# Mutations in a minibinder against the BppU N-terminal domain-containing protein

The target was the BppU N-terminal domain-containing protein from the Terrabacteria group.

Target sequence: MKKVMFDSEQYPDFTYENNGVGTVKVQVSAANQAFPLEGIEIEISKEINGDEVVFFTGKTNSSGIIDDIYLPAKKGKKDIESASDIIYTTYIITATNPKTNAIKKYDIAVFDGMKIIQPITFSTIS

Starting binder: NIFNYEVELDDEEFSPEEKAELQKLFNEYKEYEQKNRGDTSPETQKTALKLFAKFYKAYLAFKSQ

Predicted structure:
Amino acid sequence: MKKVMFDSEQYPDFTYENNGVGTVKVQVSAANQAFPLEGIEIEISKEINGDEVVFFTGKTNSSGIIDDIYLPAKKGKKDIESASDIIYTTYIITATNPKTNAIKKYDIAVFDGMKIIQPITFSTIS
Amino acid sequence: NIFNYEVELDDEEFSPEEKAELQKLFNEYKEYEQKNRGDTSPETQKTALKLFAKFYKAYLAFKSQ
């Protein structure tokens, strides 16, 4: 297992299957969303062929936000008739607070054509 | 797992009537997600996905207008 940055030429099957685009906004806070947390390290990754593939890294701004993260996603159907028609691509989001070394890790689903907001809450303000 | 999302509905992308409908559908999903957070049963996950599907279908339909 190795950790690498995503390169579409290195993962051709994934790239072919995930030719749509979803959008993610990350919001990080403490104290039940009362206090935005600046400087939180965000990594978005996926295991592909046994590798940990990193698609995004960044830090939250003074409002606790990283906006407009674009990620590959499976193209959805135009006519969604049932739950089984919902097609998405999963990623792992990892949030690290460098002041406390606290880590939050979640599975997220990314949907072609849609923007989601992923809230991440730490239990303490510091 | 049931995904913990929020949504932001842009005034320039959706009319007030569309935003109201989208918010209603998303609230139905969100209420179920919050009530059943941590539940990993297949039935709960399937129900959550059905509620989200109603929201996502409307979202894509309104966005394409």
């Amino acid at each position: 297992m190795k950790k690498v940055m995503f390169d579409s030429e290195q993962y051709p099957d994934f790239t072919y299957e995930n030719n749509g685009v979803g959008t993610v906004k990350v919001q990080v806070s403490a104290a039940n969303q009362a206090f935005p947390l600046e400087g939180i390290e965000i990594e978005i990754s996926k295991e592909i062929n046994g590798d940990e593939v990193v698609f995004f890294t960044g830090k939250t701004n003074s409002s606790g936000i990283i906006d407009d993260i674009y990620l590959p996603a499976k193209k959805g159907k135009k006519d969604i008739e049932s739950a089984s028609d919902i097609i998405y691509t999963t990623y792992i989001i990892t949030a690290t607070n460098p002041k406390t070394n606290a880590i939050k890790k979640y599975d997220i689903a990314v949907f072609d054509g849609m923007k989601i907001i992923q809230p991440i809450t730490f239990s303490t303000i510091s | 797992n049931i995904f913990n999302y929020e949504v932001e509905l842009d005034d320039e992308e959706f009319s007030p009537e569309e935003k109201a409908e989208l918010q209603k559908l998303f609230n139905e999903y969100k209420e179920y997600e919050q009530k059943n957070r941590g539940d990993t049963s297949p039935e709960t996950q399937k129900t959550a996905l059905k509620l989200f599907a109603k929201f996502y279908k409307a979202y894509l339909a309104f966005k394409s207008q």

All structures and binding outcomes were computed predictions, not measurements.

## Glutamate 6 to tryptophan, leucine 60 to tyrosine

In the binder's N-terminal loop, Glu6 paired backbones with target Ile117; in its second helix, Leu60 only grazed the target. Together, the mutations were predicted to improve binding, and this mutant became the reference for subsequent mutations. Trp6 kept the pairing and rested against target Pro119, while Tyr60 reached target Gly76 and Lys78 and hydrogen-bonded to the Asp112 backbone. Both larger rings plausibly covered unused surface.

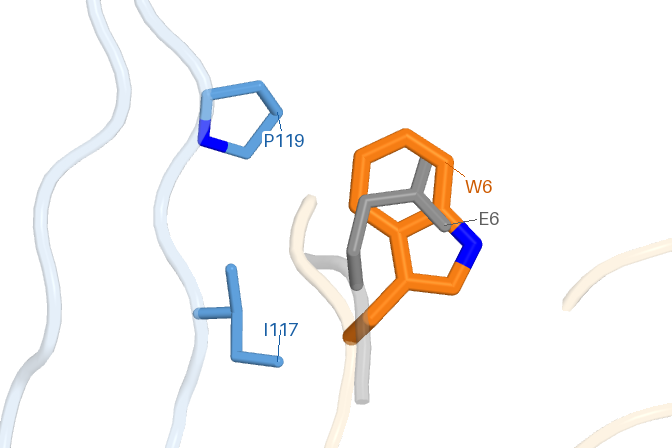
Glutamate 6 to tryptophan beside target Ile117 and Pro119, with the old side chain gray, the new one orange and target residues blue. In every panel, a dashed line is a polar contact in that particular model; the description keeps to bonds found in a majority of the models.

## Phenylalanine 3 to leucine, tyrosine 5 to histidine

Phe3 contacted target Tyr88, Ala109 and Phe111; Tyr5 lay against Ala109, Ile116 and Gln118 and hydrogen-bonded to the Ala109 backbone. Predicted binding stayed level, and the reference was retained. Leu3 kept only target Phe111 and His5 only Ile116, suggesting that some contacts here were dispensable.

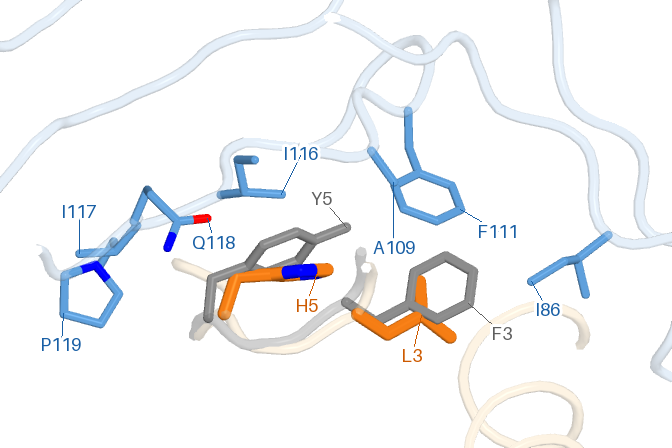
Phenylalanine 3 to leucine and tyrosine 5 to histidine, near target Phe111 and Ile116.

## Tyrosine 5 to histidine, tyrosine 56 to glycine, alanine 61 to glycine

Tyr5 bridged target Ala109, Ile116 and Gln118. In the helix, Tyr56 covered target Ile80, Ile86 and Phe111, and Ala61 brushed Lys78. The mutant was predicted to bind less strongly than the reference and was discarded. His5 met target Phe111 and Ile116, but the glycines contributed almost no contact. Because His5 had been tolerated before, the flexible glycines may have destabilized the helix.

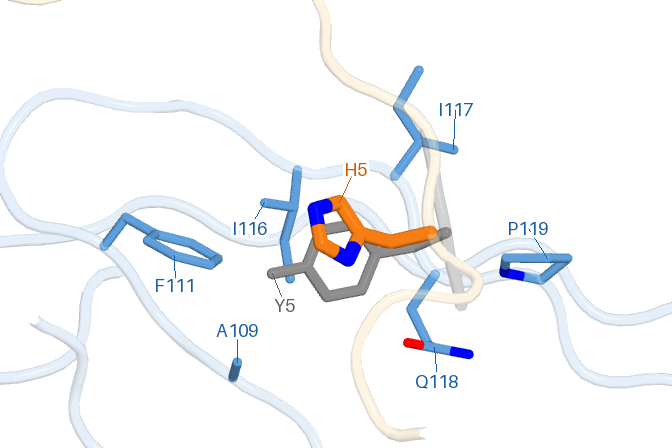
Tyrosine 5 to histidine, near target Ala109, Phe111 and Ile116.

## Tryptophan 6 to glutamate, glutamine 45 to arginine, tyrosine 56 to phenylalanine

Trp6 rested on target Pro119, Gln45 made no stable contact, and Tyr56 hydrogen-bonded to the target's Ile87 backbone. The prediction indicated a far looser complex, so the reference stood. Glu6 lost the proline contact, a plausible cost. Phe56 kept its hydrophobic packing without the hydrogen bond, and Arg45 stayed clear of the target.

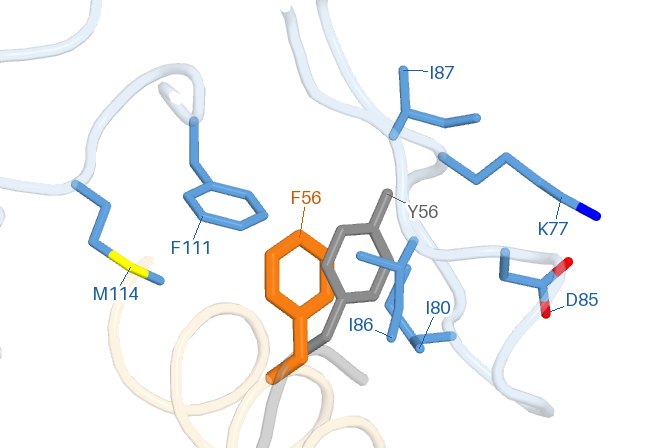
Tyrosine 56 to phenylalanine, near target Ile80, Ile86, Ile87 and Phe111.

## Tyrosine 5 to threonine, tyrosine 56 to histidine, lysine 57 to arginine

Tyr5 and Tyr56 hydrogen-bonded to the backbones of target Ala109 and Ile87, respectively, and Lys57 to that of Ile80. When the mutations were introduced, the modelled complex was about as tight, leaving the reference unchanged. His56 still met target Ile86 and Phe111, while Arg57 only skimmed Ile80. Thr5 formed a hydrogen bond to the target's Ile117 backbone, possibly offsetting the lost ring.

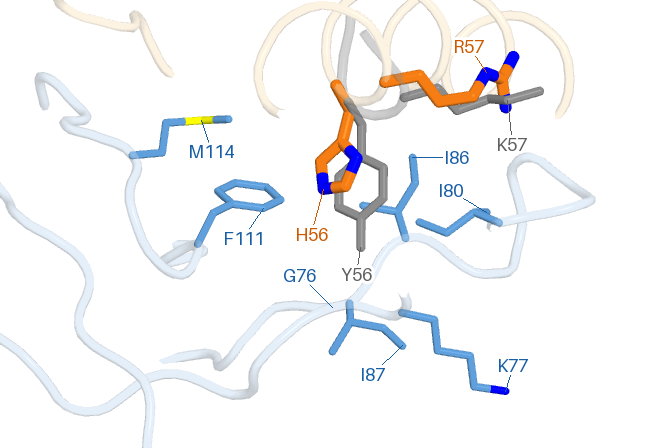
Tyrosine 56 to histidine and lysine 57 to arginine, near target Ile80, Ile86 and Phe111.

## Isoleucine 2 to tryptophan, glutamate 13 to threonine, alanine 53 to methionine

Ile2 sat against target Tyr88, Asp107, Ile108 and Ala109, pairing backbones with the last. Glu13 grazed target Gly113, and Ala53 met Ala83 and Ile86. With these mutations, predicted binding weakened, and they were dropped. Neither Trp2 nor Thr13 held a contact, and Met53 traded target Ile86 for Ile80 and Ser82. Tryptophan may have been too bulky for isoleucine's site.

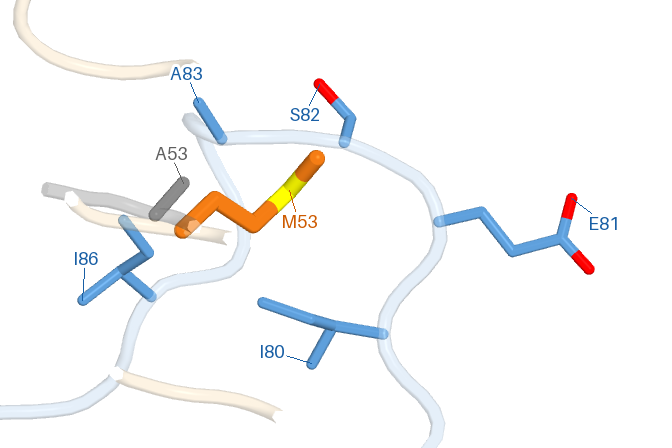
Alanine 53 to methionine, near target Ile80, Ser82, Ala83 and Ile86.

## Asparagine 4 to leucine, tryptophan 6 to phenylalanine, serine 64 to arginine

Asn4 hydrogen-bonded through its backbone to target Gln118, Trp6 covered Pro119, and Ser64 brushed Lys78. This combination was predicted to worsen binding and was not kept. Phe6 preserved tryptophan's contacts, and Arg64 made none. Leu4 lost its hydrogen bond and Ile2 its backbone pairing, suggesting a less well seated loop.

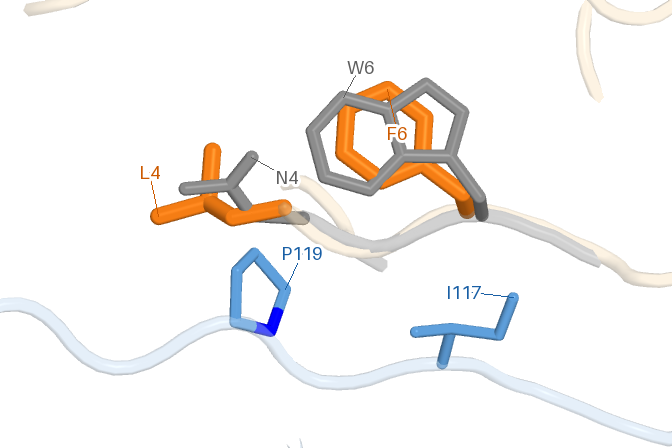
Asparagine 4 to leucine and tryptophan 6 to phenylalanine, near target Ile117 and Pro119.

## Leucine 49 to valine, tyrosine 56 to alanine, lysine 63 to isoleucine

Along the helix, Leu49 met target Ala83, Tyr56 covered Ile80, Ile86 and Phe111, and Lys63 touched Gly113. Computed binding remained level, and the reference stayed. All three replacements made little or no contact, so the original side chains appeared nonessential. Unlike glycine, alanine favors helices, which may explain its tolerance at position 56.

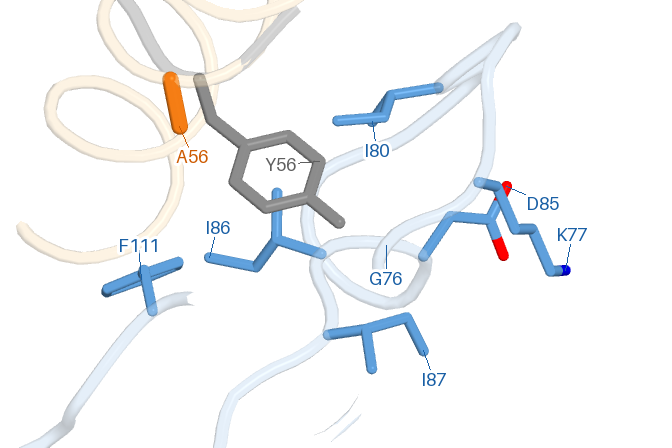
Tyrosine 56 to alanine, near target Ile80, Ile86 and Phe111.

## Asparagine 1 to aspartate, tryptophan 6 to tyrosine, tyrosine 60 to proline

Asn1 grazed target Asp107, Trp6 lay on Pro119, and Tyr60 engaged Gly76, Lys78 and Asp112. The mutant was predicted to bind far less strongly and was rejected. Asp1 and Tyr6 kept their predecessors' contacts, whereas Pro60 lost all of them. Proline probably distorted the helix, since Leu49 and Ala53 also lost packing.

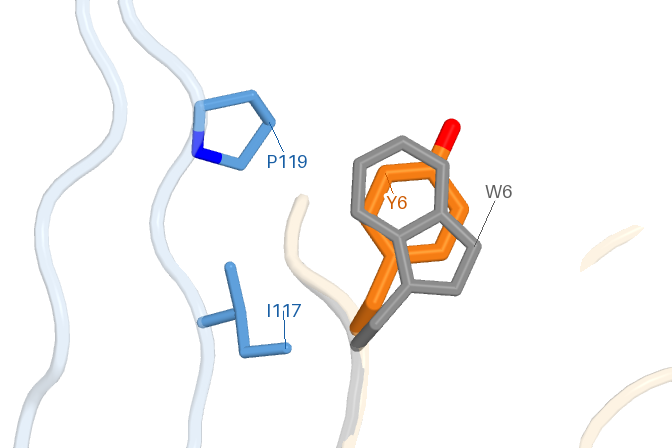
Tryptophan 6 to tyrosine, beside target Ile117 and Pro119.

## Tyrosine 5 to valine, phenylalanine 52 to glutamate

Tyr5 spanned target Ala109, Ile116 and Gln118, and helical Phe52 packed against Phe111. The prediction pointed to much looser binding, and the reference was retained. Val5 made only glancing contacts, and Glu52 met target Ile86 instead of Phe111. A charge beside this hydrophobic surface was probably costly, and valine lacked threonine's hydrogen-bonding hydroxyl.

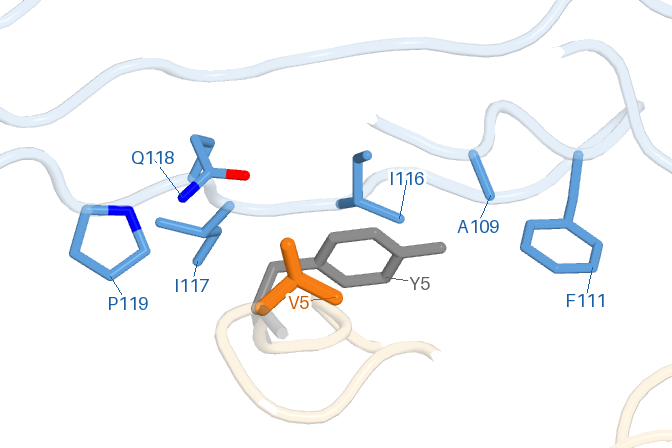
Tyrosine 5 to valine, near target Ala109, Ile116 and Gln118.

## Glutamate 8 to phenylalanine, lysine 50 to glutamate

Loop residue Glu8 lay against target Lys115 and Ile117, forming backbone hydrogen bonding and a salt bridge with the lysine. Helical Lys50 skimmed target Ala83. When both were replaced, the modelled complex was tighter, and this mutant became the reference. Phe8 kept the backbone pairing and packing, while Glu50 remained peripheral. A ring may have covered the target's isoleucine and lysine stem well enough to outweigh the lost salt bridge.

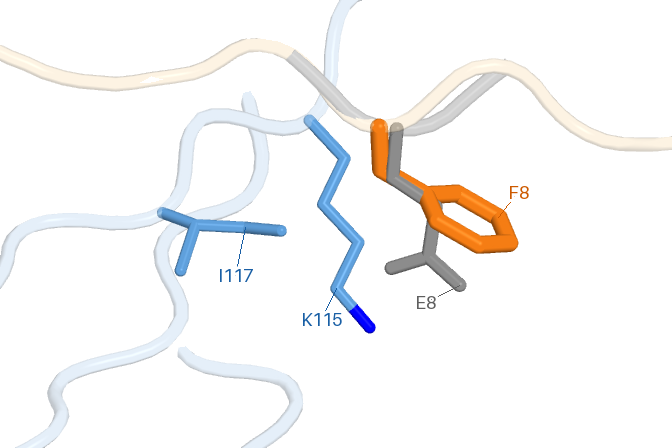
Glutamate 8 to phenylalanine, beside target Lys115 and Ile117.

## Isoleucine 2 to threonine, phenylalanine 52 to alanine

Ile2 contacted target Tyr88 and Asp107 through Ala109, and Phe52 contacted Phe111. With these mutations, predicted binding weakened sharply, and they were discarded. The mutant could not be placed reliably on the target, so its contacts were unknown. Removing hydrophobic bulk from both loop and helix was a plausible cause.

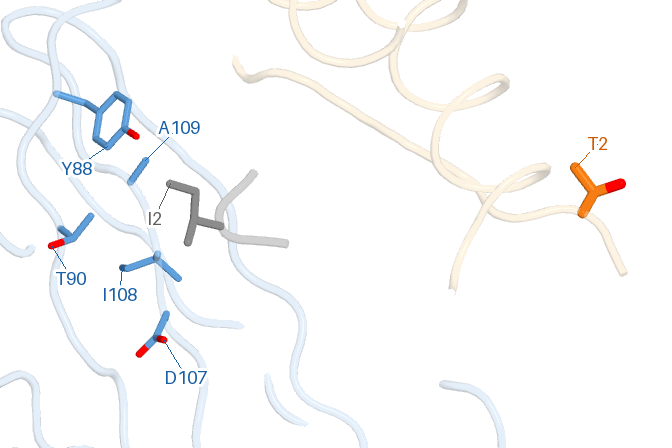
Isoleucine 2 to threonine, overlaid on the reference pose near target Tyr88, Ile108 and Ala109.

## Tyrosine 5 to tryptophan, glutamate 50 to arginine

Tyr5 hydrogen-bonded to the target's Ala109 backbone and met Ile116 and Gln118; Glu50 brushed Ala83. The pair was predicted to worsen binding greatly and was not kept. Trp5 lost the hydrogen bond but added target Phe111 and Met114, while Arg50 stayed peripheral. The contacts did not explain so large a loss.

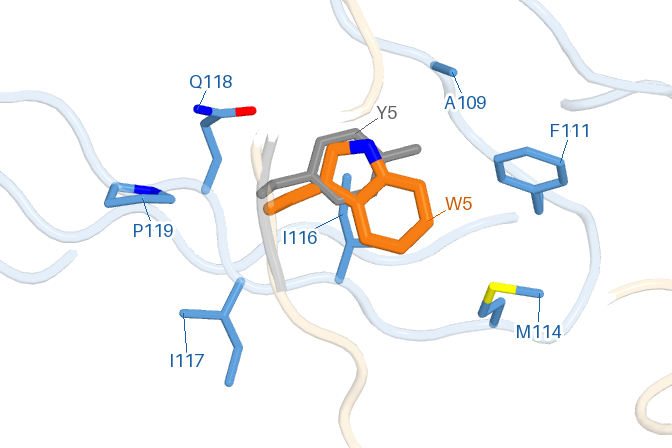
Tyrosine 5 to tryptophan, near target Phe111, Met114, Ile116 and Gln118.

## Tyrosine 5 to glutamate, phenylalanine 8 to leucine, alanine 53 to methionine

Tyr5 lay on target Ile116 and Gln118, Phe8 on Lys115 and Ile117, and Ala53 on Ala83 and Ile86. Computed binding dropped steeply, so the reference stood. Glu5 scarcely reached the target, Leu8 lost Ile117, and Met53 again lost Ile86. Backbone hydrogen bonds from Ile2 and Asn4 also disappeared, suggesting that the loop had loosened.

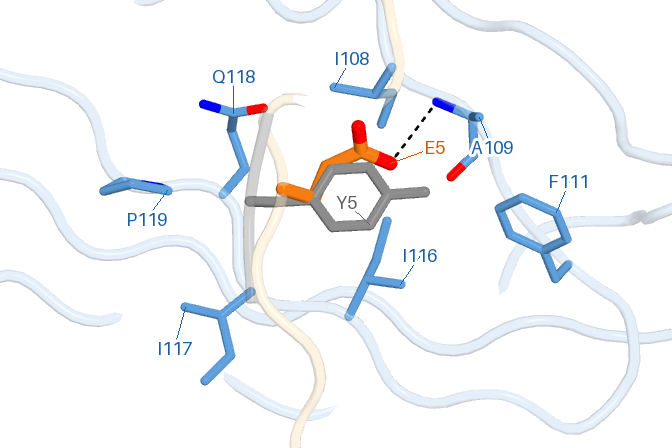
Tyrosine 5 to glutamate, near target Ala109, Ile116 and Gln118.

## Phenylalanine 3 to tyrosine, phenylalanine 55 to tryptophan, lysine 63 to isoleucine

Phe3 contacted target Tyr88, Ala109 and Phe111, helical Phe55 met Met114, and Lys63 hydrogen-bonded to the Gly113 backbone. The mutant was expected to bind far less strongly and was dropped. Tyr3 lost target Tyr88, Trp55 kept Met114, and Ile63 lost the hydrogen bond. Since Ile63 had been tolerated earlier, the enlarged rings were the likelier cause.

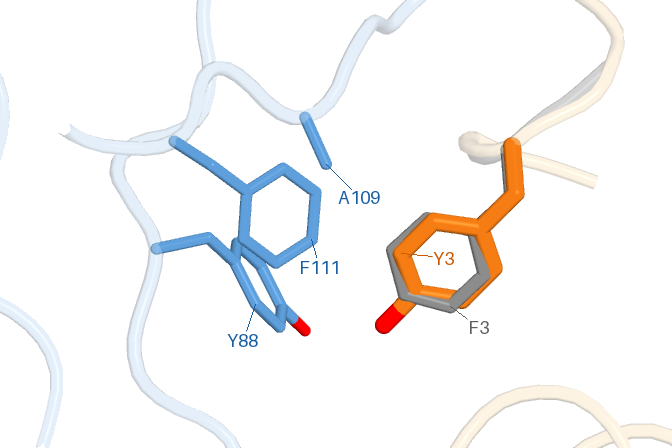
Phenylalanine 3 to tyrosine, near target Tyr88, Ala109 and Phe111.

## Phenylalanine 3 to tyrosine, leucine 49 to glutamine, tyrosine 60 to leucine

Phe3 lay against target Tyr88, Ala109 and Phe111, and Leu49 against Ala83 and Ile86. Tyr60 met target Lys78 and Met114 and hydrogen-bonded to the Asp112 backbone. The prediction indicated a much looser complex, leaving the reference unchanged. Tyr3 retained only target Ala109, while Gln49 and Leu60 made glancing contacts. The added hydroxyl at position 3 and the lost hydrogen bond at 60 could both have contributed.

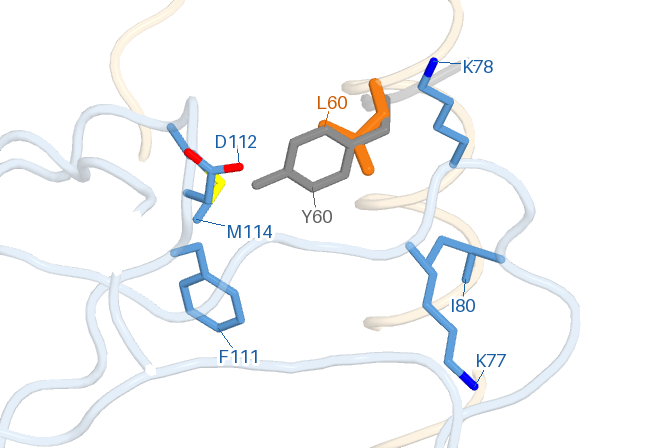
Tyrosine 60 to leucine, near target Lys78, Asp112 and Met114.

## Isoleucine 2 to leucine, glutamate 13 to isoleucine, tyrosine 56 to leucine

Ile2 sat against target Tyr88 and Asp107 through Ala109, and Glu13 had no stable contact. Tyr56 covered target Lys78, Ile80, Ile86 and Phe111 and hydrogen-bonded to the Lys77 and Ile87 backbones. When the mutations were introduced, the modelled complex was tighter, and this mutant became the reference. Leu2 kept its backbone pairing and reached target Thr90; Ile13 made no contact. Leu56 gave up the hydrogen bonds but met target Ile80, Ile86, Phe111 and Met114, and Glu50 gained a hydrogen bond to the Ala83 backbone. The leucines may have fitted their sites more closely.

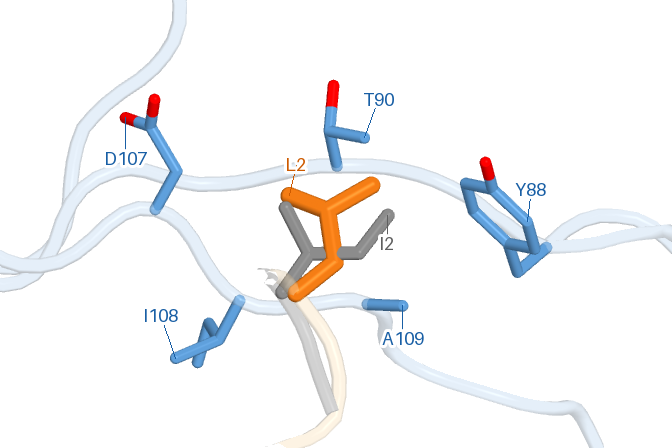
Isoleucine 2 to leucine, near target Tyr88, Thr90, Asp107, Ile108 and Ala109.

## Leucine 2 to phenylalanine, leucine 49 to asparagine

Leu2 packed against target Tyr88, Thr90, Asp107 and Ile108, while Leu49 only skimmed Ala83 and Ile86. With these mutations, predicted binding weakened, and the reference was retained. Asn49 remained marginal, and Phe2 lost all stable contact. As with tryptophan, the ring probably fitted this site poorly.

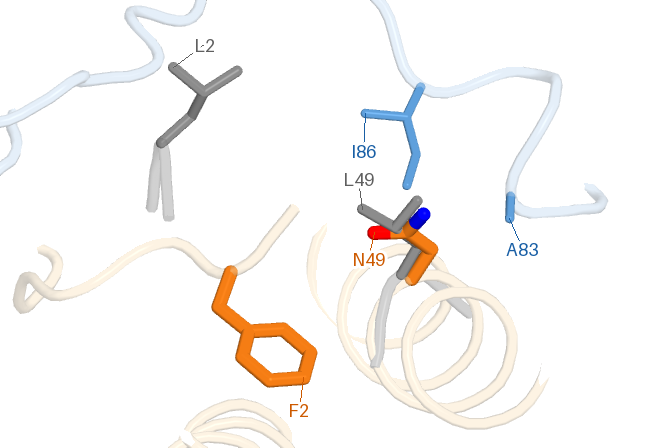
Leucine 2 to phenylalanine and leucine 49 to asparagine, with target Ala83 and Ile86 drawn and the old binder overlaid on the new pose.

## Final design and interface preferences

The best design carried Leu2, Trp6, Phe8, Ile13, Glu50, Leu56 and Tyr60. It was predicted to bind far better than the starting binder, with a confidently modelled interface.

Final binder: NLFNYWVFLDDEIFSPEEKAELQKLFNEYKEYEQKNRGDTSPETQKTALELFAKFLKAYYAFKSQ

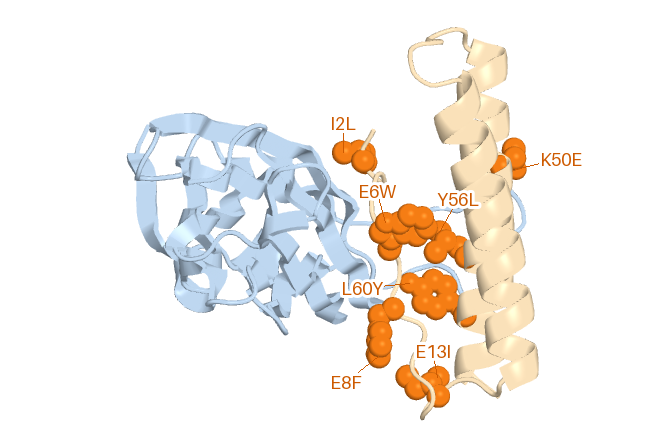
The final complex, with the target pale blue, the binder pale orange and mutated side chains as orange spheres.

Because mutations were always combined, individual preferences remained inferences. In the loop, the predictions favored backbone pairing with target Ala109, Lys115 and Ile117, supported by a medium aliphatic side chain at position 2 and by Phe3, Tyr5, Trp6 and Phe8. Position 5 also tolerated histidine or threonine. In the helix, they favored Phe52 against target Phe111, a small residue at 53, leucine at 56 against the Ile80, Ile86, Phe111 and Met114 patch, and Tyr60 bonded to the Asp112 backbone.

The predictions disfavored mutants with aromatic rings or threonine at position 2, tyrosine at 3, valine, glutamate or tryptophan at 5, alanine or glutamate at 52, methionine at 53, or glycine or proline in the binding helix.